User: The target is an S-adenosyl-l-methionine hydroxide adenosyltransferase C-terminal domain-containing protein from a Chloroflexota bacterium: MGFPLTDFGEVITSVTTLPLPQPYQAADGSVVGHIIHIDSFGNLITDIKSNDLPQARQAITIEAGEQLIFGLSRTYAEGSGLLALIGSDGYLEIALKEGNASVFLDAQVGDEVRIR

The starting binder is a nanobody, numbered sequentially: QVQLQESGGGLVMTGGSLRLSCAVSGRTSDILVLAWFRQAPGKEREFVSGMIVDTGRTYSADSVKDRFTISRDKTKNTVYLQMNSLKPEDTAVYYCAATGERRVISIRNKGDYDYWGQGTQVTVSS

Here is the predicted structure of the unmutated complex.
């Protein structure tokens, strides 16, 4: 080989310095995460882990799009309407009972989800 | 029980400015969202601008987002709507609204607001 496979490495290196989106704490104390996957039922899977939640609060508030959800559900079967829960992998998910959350919220991968 | 009282409405020329005030009293610790709605004659009440009390984040209708600004003075329990570059189509009764505690709130949905003021008239003349 006349040239190493890394001859294009500078362009690849520049691309590899682009970090994946990760949750962060905003100045107002909110945890800001993102939708990383929309499943086949239209549920929104975020990058927010249970450890990222503000556990000292009486109740958490989830902001997704222009909707506010107060508190977490244990399962998809609880409550009515829009709900938030921690999935089996430990990530925050948003669902619409008997509906499609991604359609209802007009949500896309990359959209912000805020928790306080 | 929450009470809302608007003031500051009136007649203003096209291109002018007006600031509406809404005094908020009663059990204000339960309020999650404060908003302004408006209703023109023959039309349904529509969302203008809203604020999440806890974070201060704001949302505005596309028709006003470059011209109207919602704000709040926590020490006076007063929410404001600064209206700039007013147009005749902004003529309406403006209502202050607040949510109580709810499991889910759609910020733009008038049906999710539990408390309403009596309204203040804004008239924008040519």
């Amino acid at each position: 080989m006349g040239f190493p496979l890394t001859d294009f490495g500078e362009v690849i290196t520049s691309v590899t310095t682009l970090p994946l989106p990760q949750p962060y704490q905003a100045a107002d104390g909110s945890v800001v995460g993102h939708i990383i996957h929309i499943d086949s039922f239209g549920n929104l899977i975020t990058d927010i882990k249970s450890n990222d939640l503000p556990q000292a609060r009486q109740a958490i508030t989830i902001e997704a799009g222009e909707q506010l959800i107060f508190g977490l559900s244990r399962t998809y079967a609880e409550g009515s309407g829009l709900l938030a829960l921690i999935g089996s992998d430990g990530y925050l998910e948003i669902a619409l009972k008997e509906g499609n959350a991604s359609v209802f919220l007009d949500a896309q991968v990359g959209d912000e989800v805020r928790i306080r | 029980q929450v009470q809302l009282q608007e003031s500051g409405g009136g007649l203003v020329m096209t291109g002018g400015s007006l600031r509406l005030s809404c005094a908020v009293s009663g059990r204000t610790s339960d309020i999650l969202v404060l908003a302004w709605f408006r209703q023109a004659p023959g039309k349904e009440r529509e969302f203008v601008s809203g604020m999440i009390v806890d974070t201060g984040r704001t949302y505005s209708a596309d028709s006003v987002k470059d011209r109207f600004t919602i704000s709040r003075d926590k020490t006076k329990n007063t929410v404001y709507l600064q209206m700039n570059s007013l147009k005749p189509e902004d003529t309406a009764v403006y209502y202050c609204a607040a949510t109580g505690e709810r499991r889910v709130i759609s910020i733009r949905n008038k049906g999710d607001y539990d408390y309403w003021g009596q309204g203040t008239q804004v008239t924008v003349s040519s």

Where do they meet?

Expert: Binder CDR3 pairs backbone to backbone with target E66, L68 and F70, while CDR2 faces target E63, R114 and R116. All structures and outcomes here are model predictions, so experiments might show different effects.

User: Binder I52 packs against target E63 and L68, and binder I105 against target F70. What do I52L and I105V do?

Expert: This candidate underperforms in silico, so the start remains the parent sequence. V105 keeps its contacts, but L52 loses target E63, and binder D54 and Y59 each lose an interaction. A looser CDR2 may be responsible.

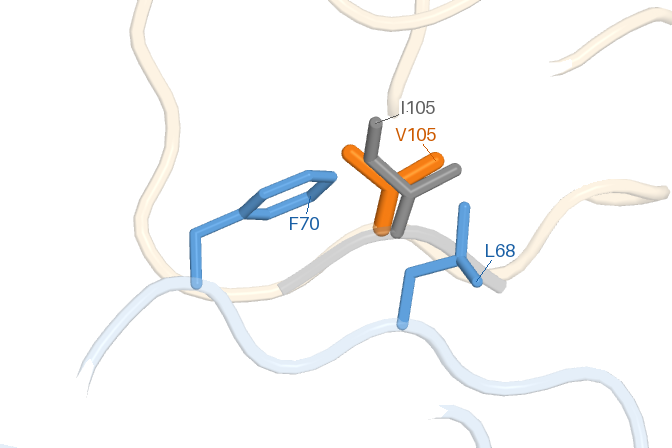
I105V beside target L68 and F70, with the old side chain gray, the new one orange and target residues blue. The close-ups each come from a single predicted structure, whose polar contacts are dashed; the description keeps to bonds found in a majority of the models.

User: What about L32V and R108K? Binder L32 touches target F70, and R108 forms a salt bridge with target E66.

Expert: The pair is computed to be favorable and becomes the parent sequence. Both contacts persist, with lysine preserving the positive charge, so the contacts don't explain the gain.

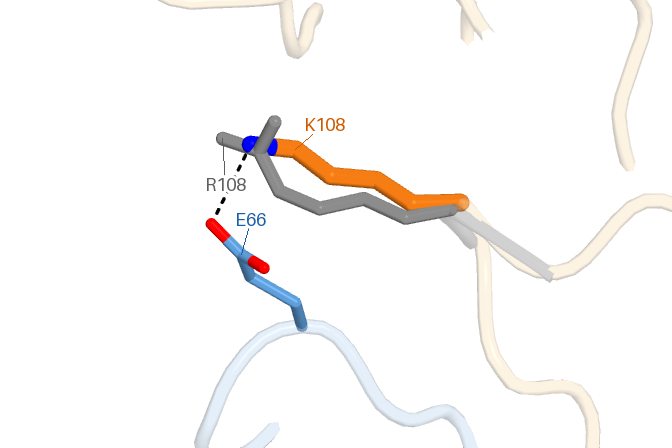
R108K beside target E66.

User: And T55E, I105N and I107G? Binder T55 grazes target D28, S30 and R116; I105 covers target F70, and I107 target E66 and L68.

Expert: The candidate underperforms badly in silico and is dropped. No reliable pose emerges, perhaps because two hydrophobic side chains disappear and glycine loosens the paired strand.

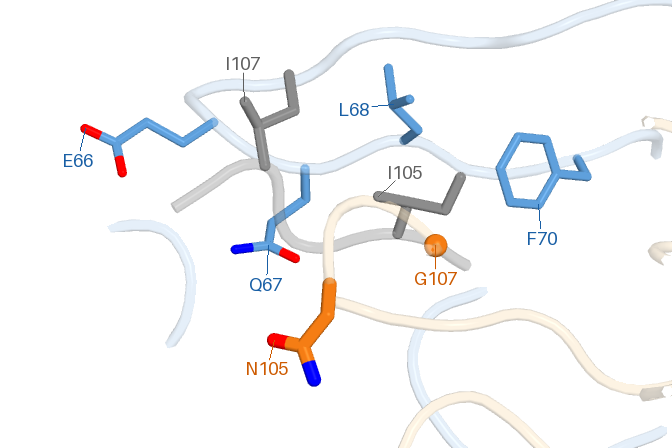
I105N and I107G near target E66, L68 and F70.

User: Binder S29 and I31 make no lasting target contact. Do S29F and I31V matter?

Expert: They are computed to be roughly neutral, and the parent sequence stays. Neither new residue engages the target, which probably explains it, although binder I105 gains contact with target L68.

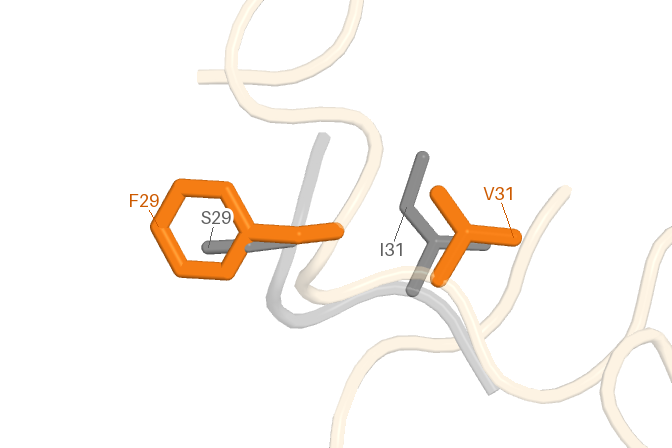
S29F and I31V, with no target residue close enough to draw.

User: How about Y59L, R102E and R103N? Binder Y59 hydrogen-bonds to target E63, R102 brushes target F70, and R103 bonds to the target backbone at F70, S80 and L82.

Expert: These replacements are computed to be strongly unfavorable. L59 lacks the hydroxyl for E63, and N103 keeps only the F70 bond. Losing two positive charges near an acidic site may also hurt.

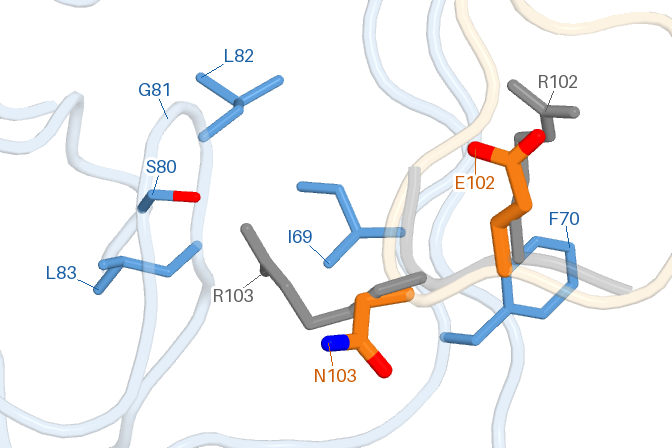
R103N and R102E near target F70, S80 and L82.

User: Binder V104 rests on target L82, and K108 pairs with target E66. What happens with V104Y and K108F?

Expert: In silico, this underperforms the parent sequence. Y104 additionally reaches target I69, G81 and F104, but F108 cannot form the salt bridge, and binder R103 loses its bond to target L82. Those polar losses may outweigh the extra packing.

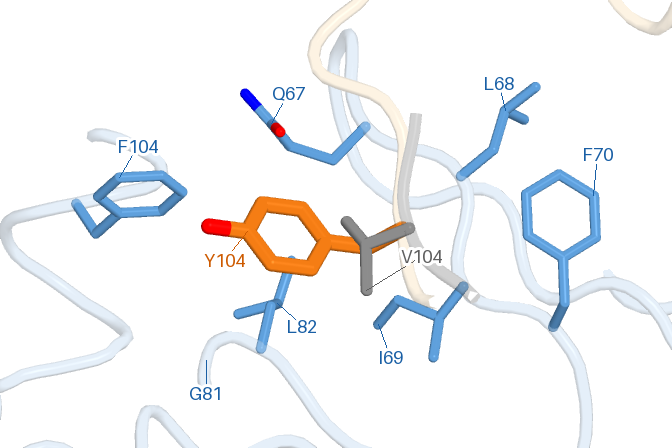
V104Y among target I69, G81, L82 and F104.

User: What of D54Y and R103T? Binder D54 now only skims target R116, while R103 has its three bonds.

Expert: The computed effect is unfavorable. Y54 gains nothing, and T103 loses target S80 and L82, probably because threonine cannot reach their backbone.

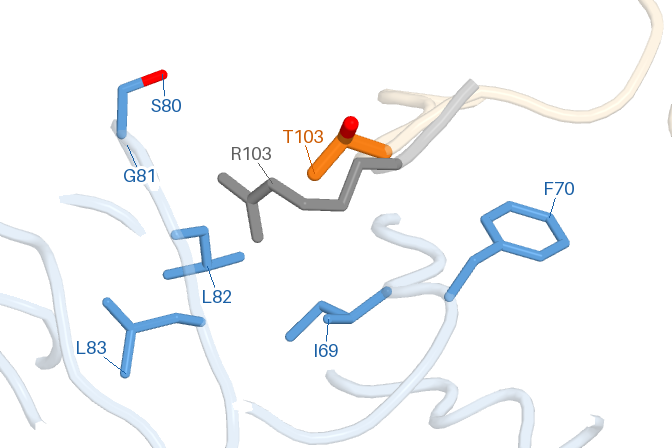
R103T near target F70, S80 and L82.

User: Suppose R103D comes with V32F, where the binder's valine touches target F70?

Expert: That candidate underperforms in silico. F32 still meets F70, but D103 retains only the backbone pairing. Aspartate cannot donate side-chain hydrogen bonds as arginine does, a plausible cost.

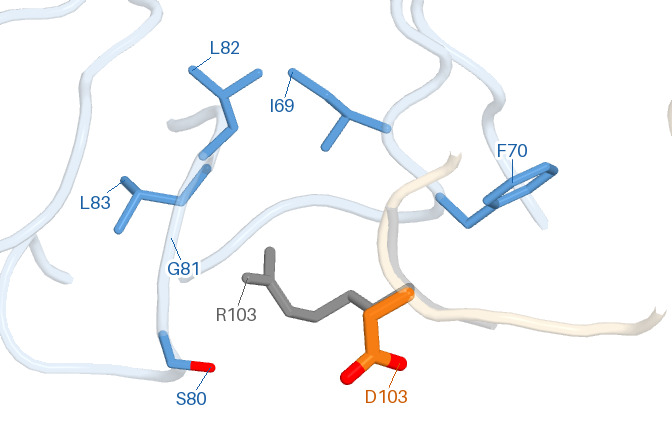
R103D near target F70, S80 and L82.

User: And D54G with V104L, at the binder positions beside target R116 and L82, respectively?

Expert: Together they are computed to be unfavorable. L104 adds target I69, and G54 stays at the fringe of R116. The contacts offer no clear explanation.

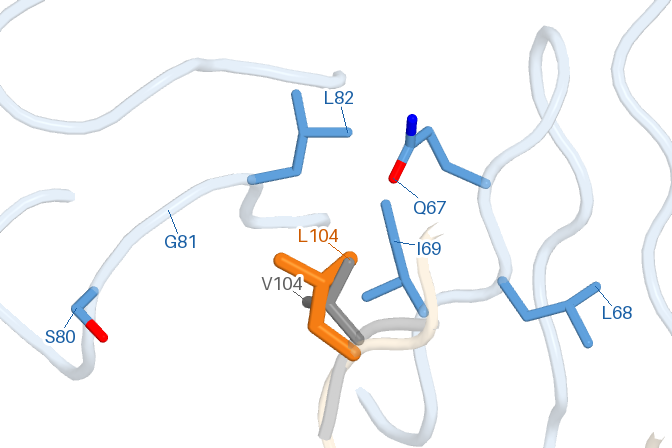
V104L beside target I69 and L82.

User: What about V32L, R57T and I107Q? Binder V32 touches target F70, R57 forms a salt bridge with target E63, and I107 packs on target E66 and L68.

Expert: This underperforms by a wide margin in silico. The pose shifts, T57 meets target R116 instead, and Q107 stops packing against E66. Losing the salt bridge may unmoor CDR2, though no replacement is isolated.

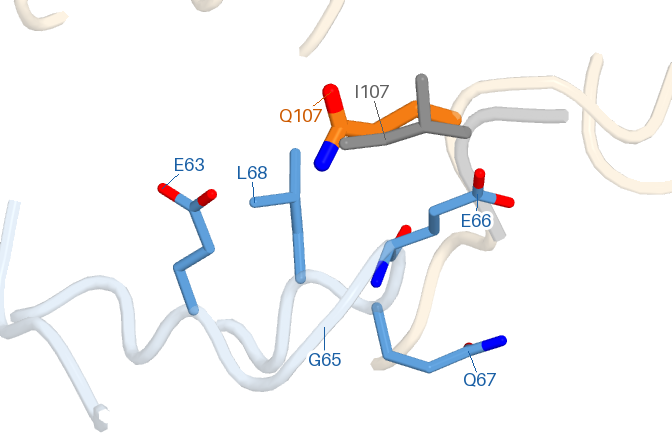
I107Q near target E66 and L68.

User: Binder V32 and I105 share target F70, and K108 faces target E66. How do V32F, I105L and K108R fare?

Expert: They are computed to be unfavorable. L105 adds packing on target L68 and R108 keeps the salt bridge, but binder R103 loses all three bonds as R102 moves onto target F70. Crowding around that ring may rearrange the loop.

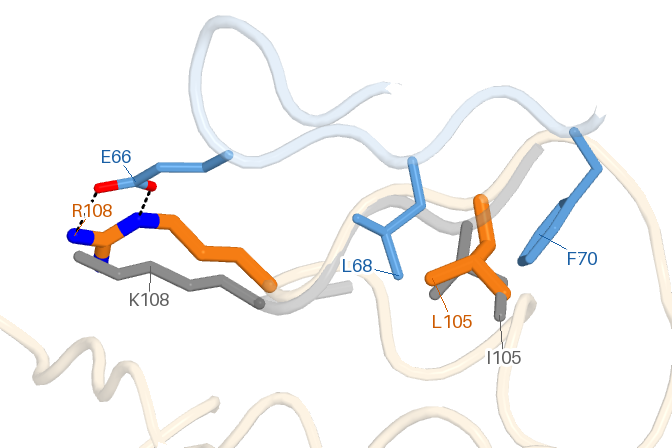
I105L and K108R near target E66, L68 and F70.

User: What if D54Q, R102Y and I105Y are combined? Binder D54 grazes target R116; R102 brushes target F70, which I105 covers.

Expert: The combination is computed to be highly unfavorable. It has no dependable pose, possibly because tyrosine is too bulky at 105.

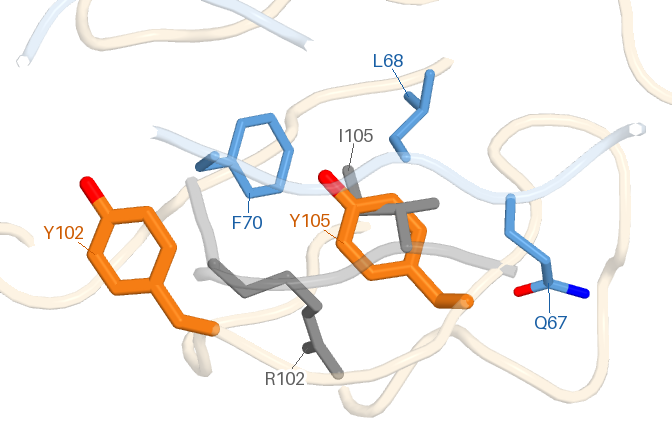
I105Y and R102Y near target L68 and F70.

User: And I52E with R103F? Binder I52 lies against target E63 and L68, and R103 bonds to the target backbone.

Expert: The candidate falls far short of the parent sequence in silico, and its placement is uncertain. Glutamate plausibly repels E63, while phenylalanine offers no side-chain hydrogen bonds.

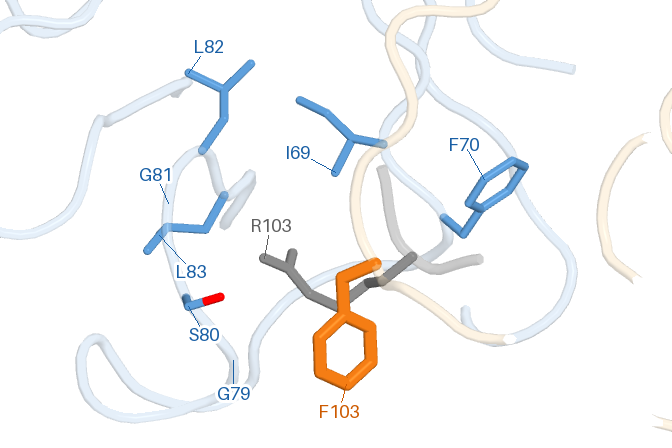
R103F near target F70, S80 and L82.

User: How do R102M and I105W do, replacing the binder's light and close contacts with target F70?

Expert: They underperform severely in silico. No convincing complex forms; tryptophan may overfill the space, though the lost charge could contribute.

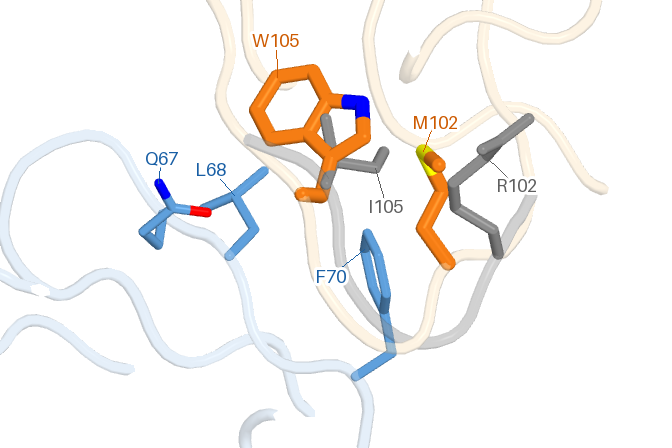
I105W and R102M near target L68 and F70.

User: What about I52L with T99A? Binder I52 touches target E63 and L68, while T99 has no stable contact.

Expert: This candidate outperforms in silico and becomes the parent sequence. L52 holds both contacts, A99 makes none, and binder T55 settles against target D28. CDR2 may sit better, but I52L also appeared in a losing pair, so it cannot take the credit alone.

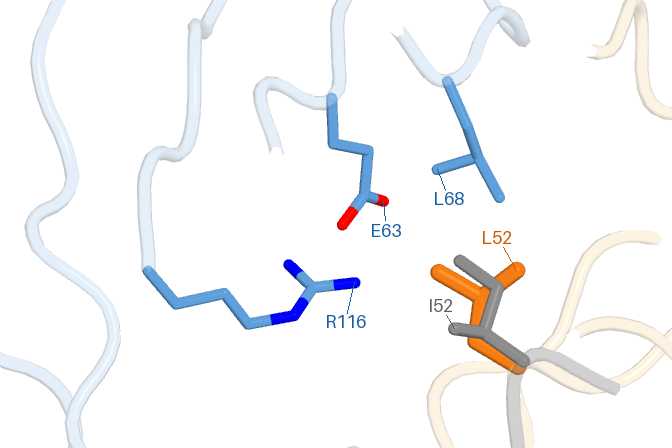
I52L near target E63, L68 and R116.

User: Binder D54 now forms a salt bridge with target R116, R57 pairs with target E63, and V104 touches target I69 and L82. What follows from D54E, R57S and V104I?

Expert: The computed result is very unfavorable. I104 keeps its contacts, but both salt bridges vanish and binder L52 slides off target E63 and L68. Those charge pairs probably help position CDR2.

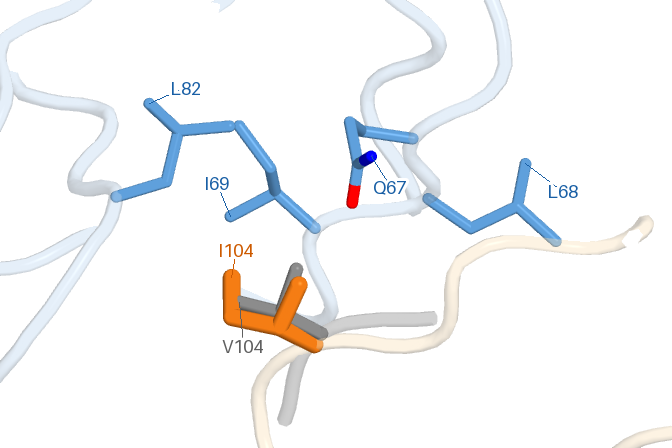
V104I beside target I69 and L82.

User: And R102Q with I107L? Binder R102 skims target F70, and I107 packs on target E66 and L68.

Expert: The pair underperforms heavily in silico. L107 loses L68, and binder R57 and Y59 lose some packing. Isoleucine's branching may suit this strand better, though arginine's charge is gone too.

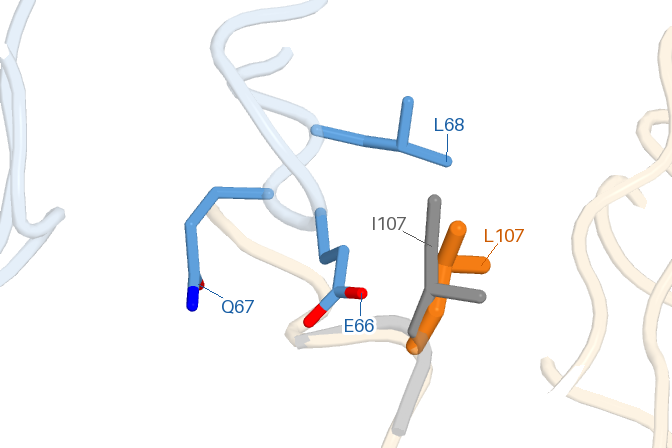
I107L near target E66 and L68.

User: What do V53A, E101K and I105V do? Binder V53 has no consistent contact, while E101 and I105 touch target F70.

Expert: They are computed to be favorable and are carried forward. A53 stays out of contact, K101 packs on F70, and V105 leaves that ring but keeps its backbone bond to target L68. The charge reversal may suit the acidic target, but its effect is not isolated.

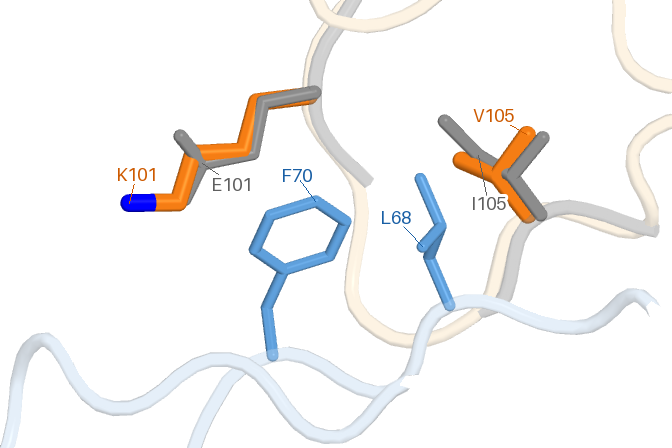
I105V and E101K near target L68 and F70.

User: Which design is best overall?

Expert: That candidate, which far outperforms the start in silico and has a confidently predicted interface. It carries L32V, I52L, V53A, T99A, E101K, I105V and R108K: QVQLQESGGGLVMTGGSLRLSCAVSGRTSDIVVLAWFRQAPGKEREFVSGMLADTGRTYSADSVKDRFTISRDKTKNTVYLQMNSLKPEDTAVYYCAAAGKRRVVSIKNKGDYDYWGQGTQVTVSS

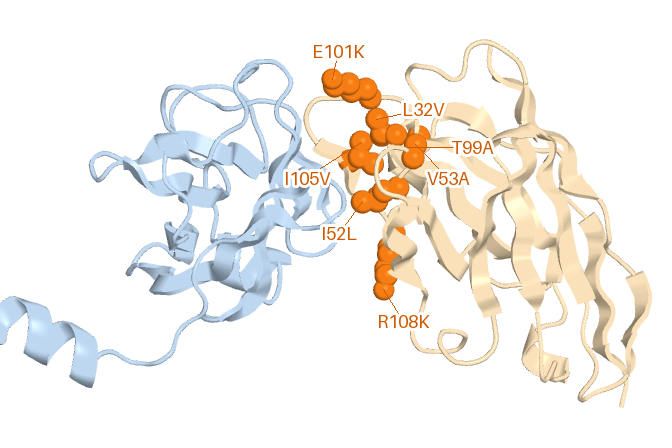
The final complex, target pale blue and binder pale orange, with side chains that differ from the start as orange spheres.

User: What does this target want from a binder?

Expert: The predictions favor a CDR3 strand whose positions 103, 105 and 107 pair with the backbone of target F70, L68 and E66. They prefer compact hydrophobic binder residues: valine at 32 and 104, valine or isoleucine at 105, isoleucine at 107, and leucine or isoleucine at 52. Around these, they favor binder D54 against target R116, R57 and Y59 against target E63, and K108 against target E66, along with positive residues at 101 to 103.

Since replacements always come in groups, individual preferences remain inferences. Still, the predictions argue against aromatics at 32, 104 or 105, polar residues or glycine at 105 or 107, an acid at 52, and giving up binder R57, R102 or R103.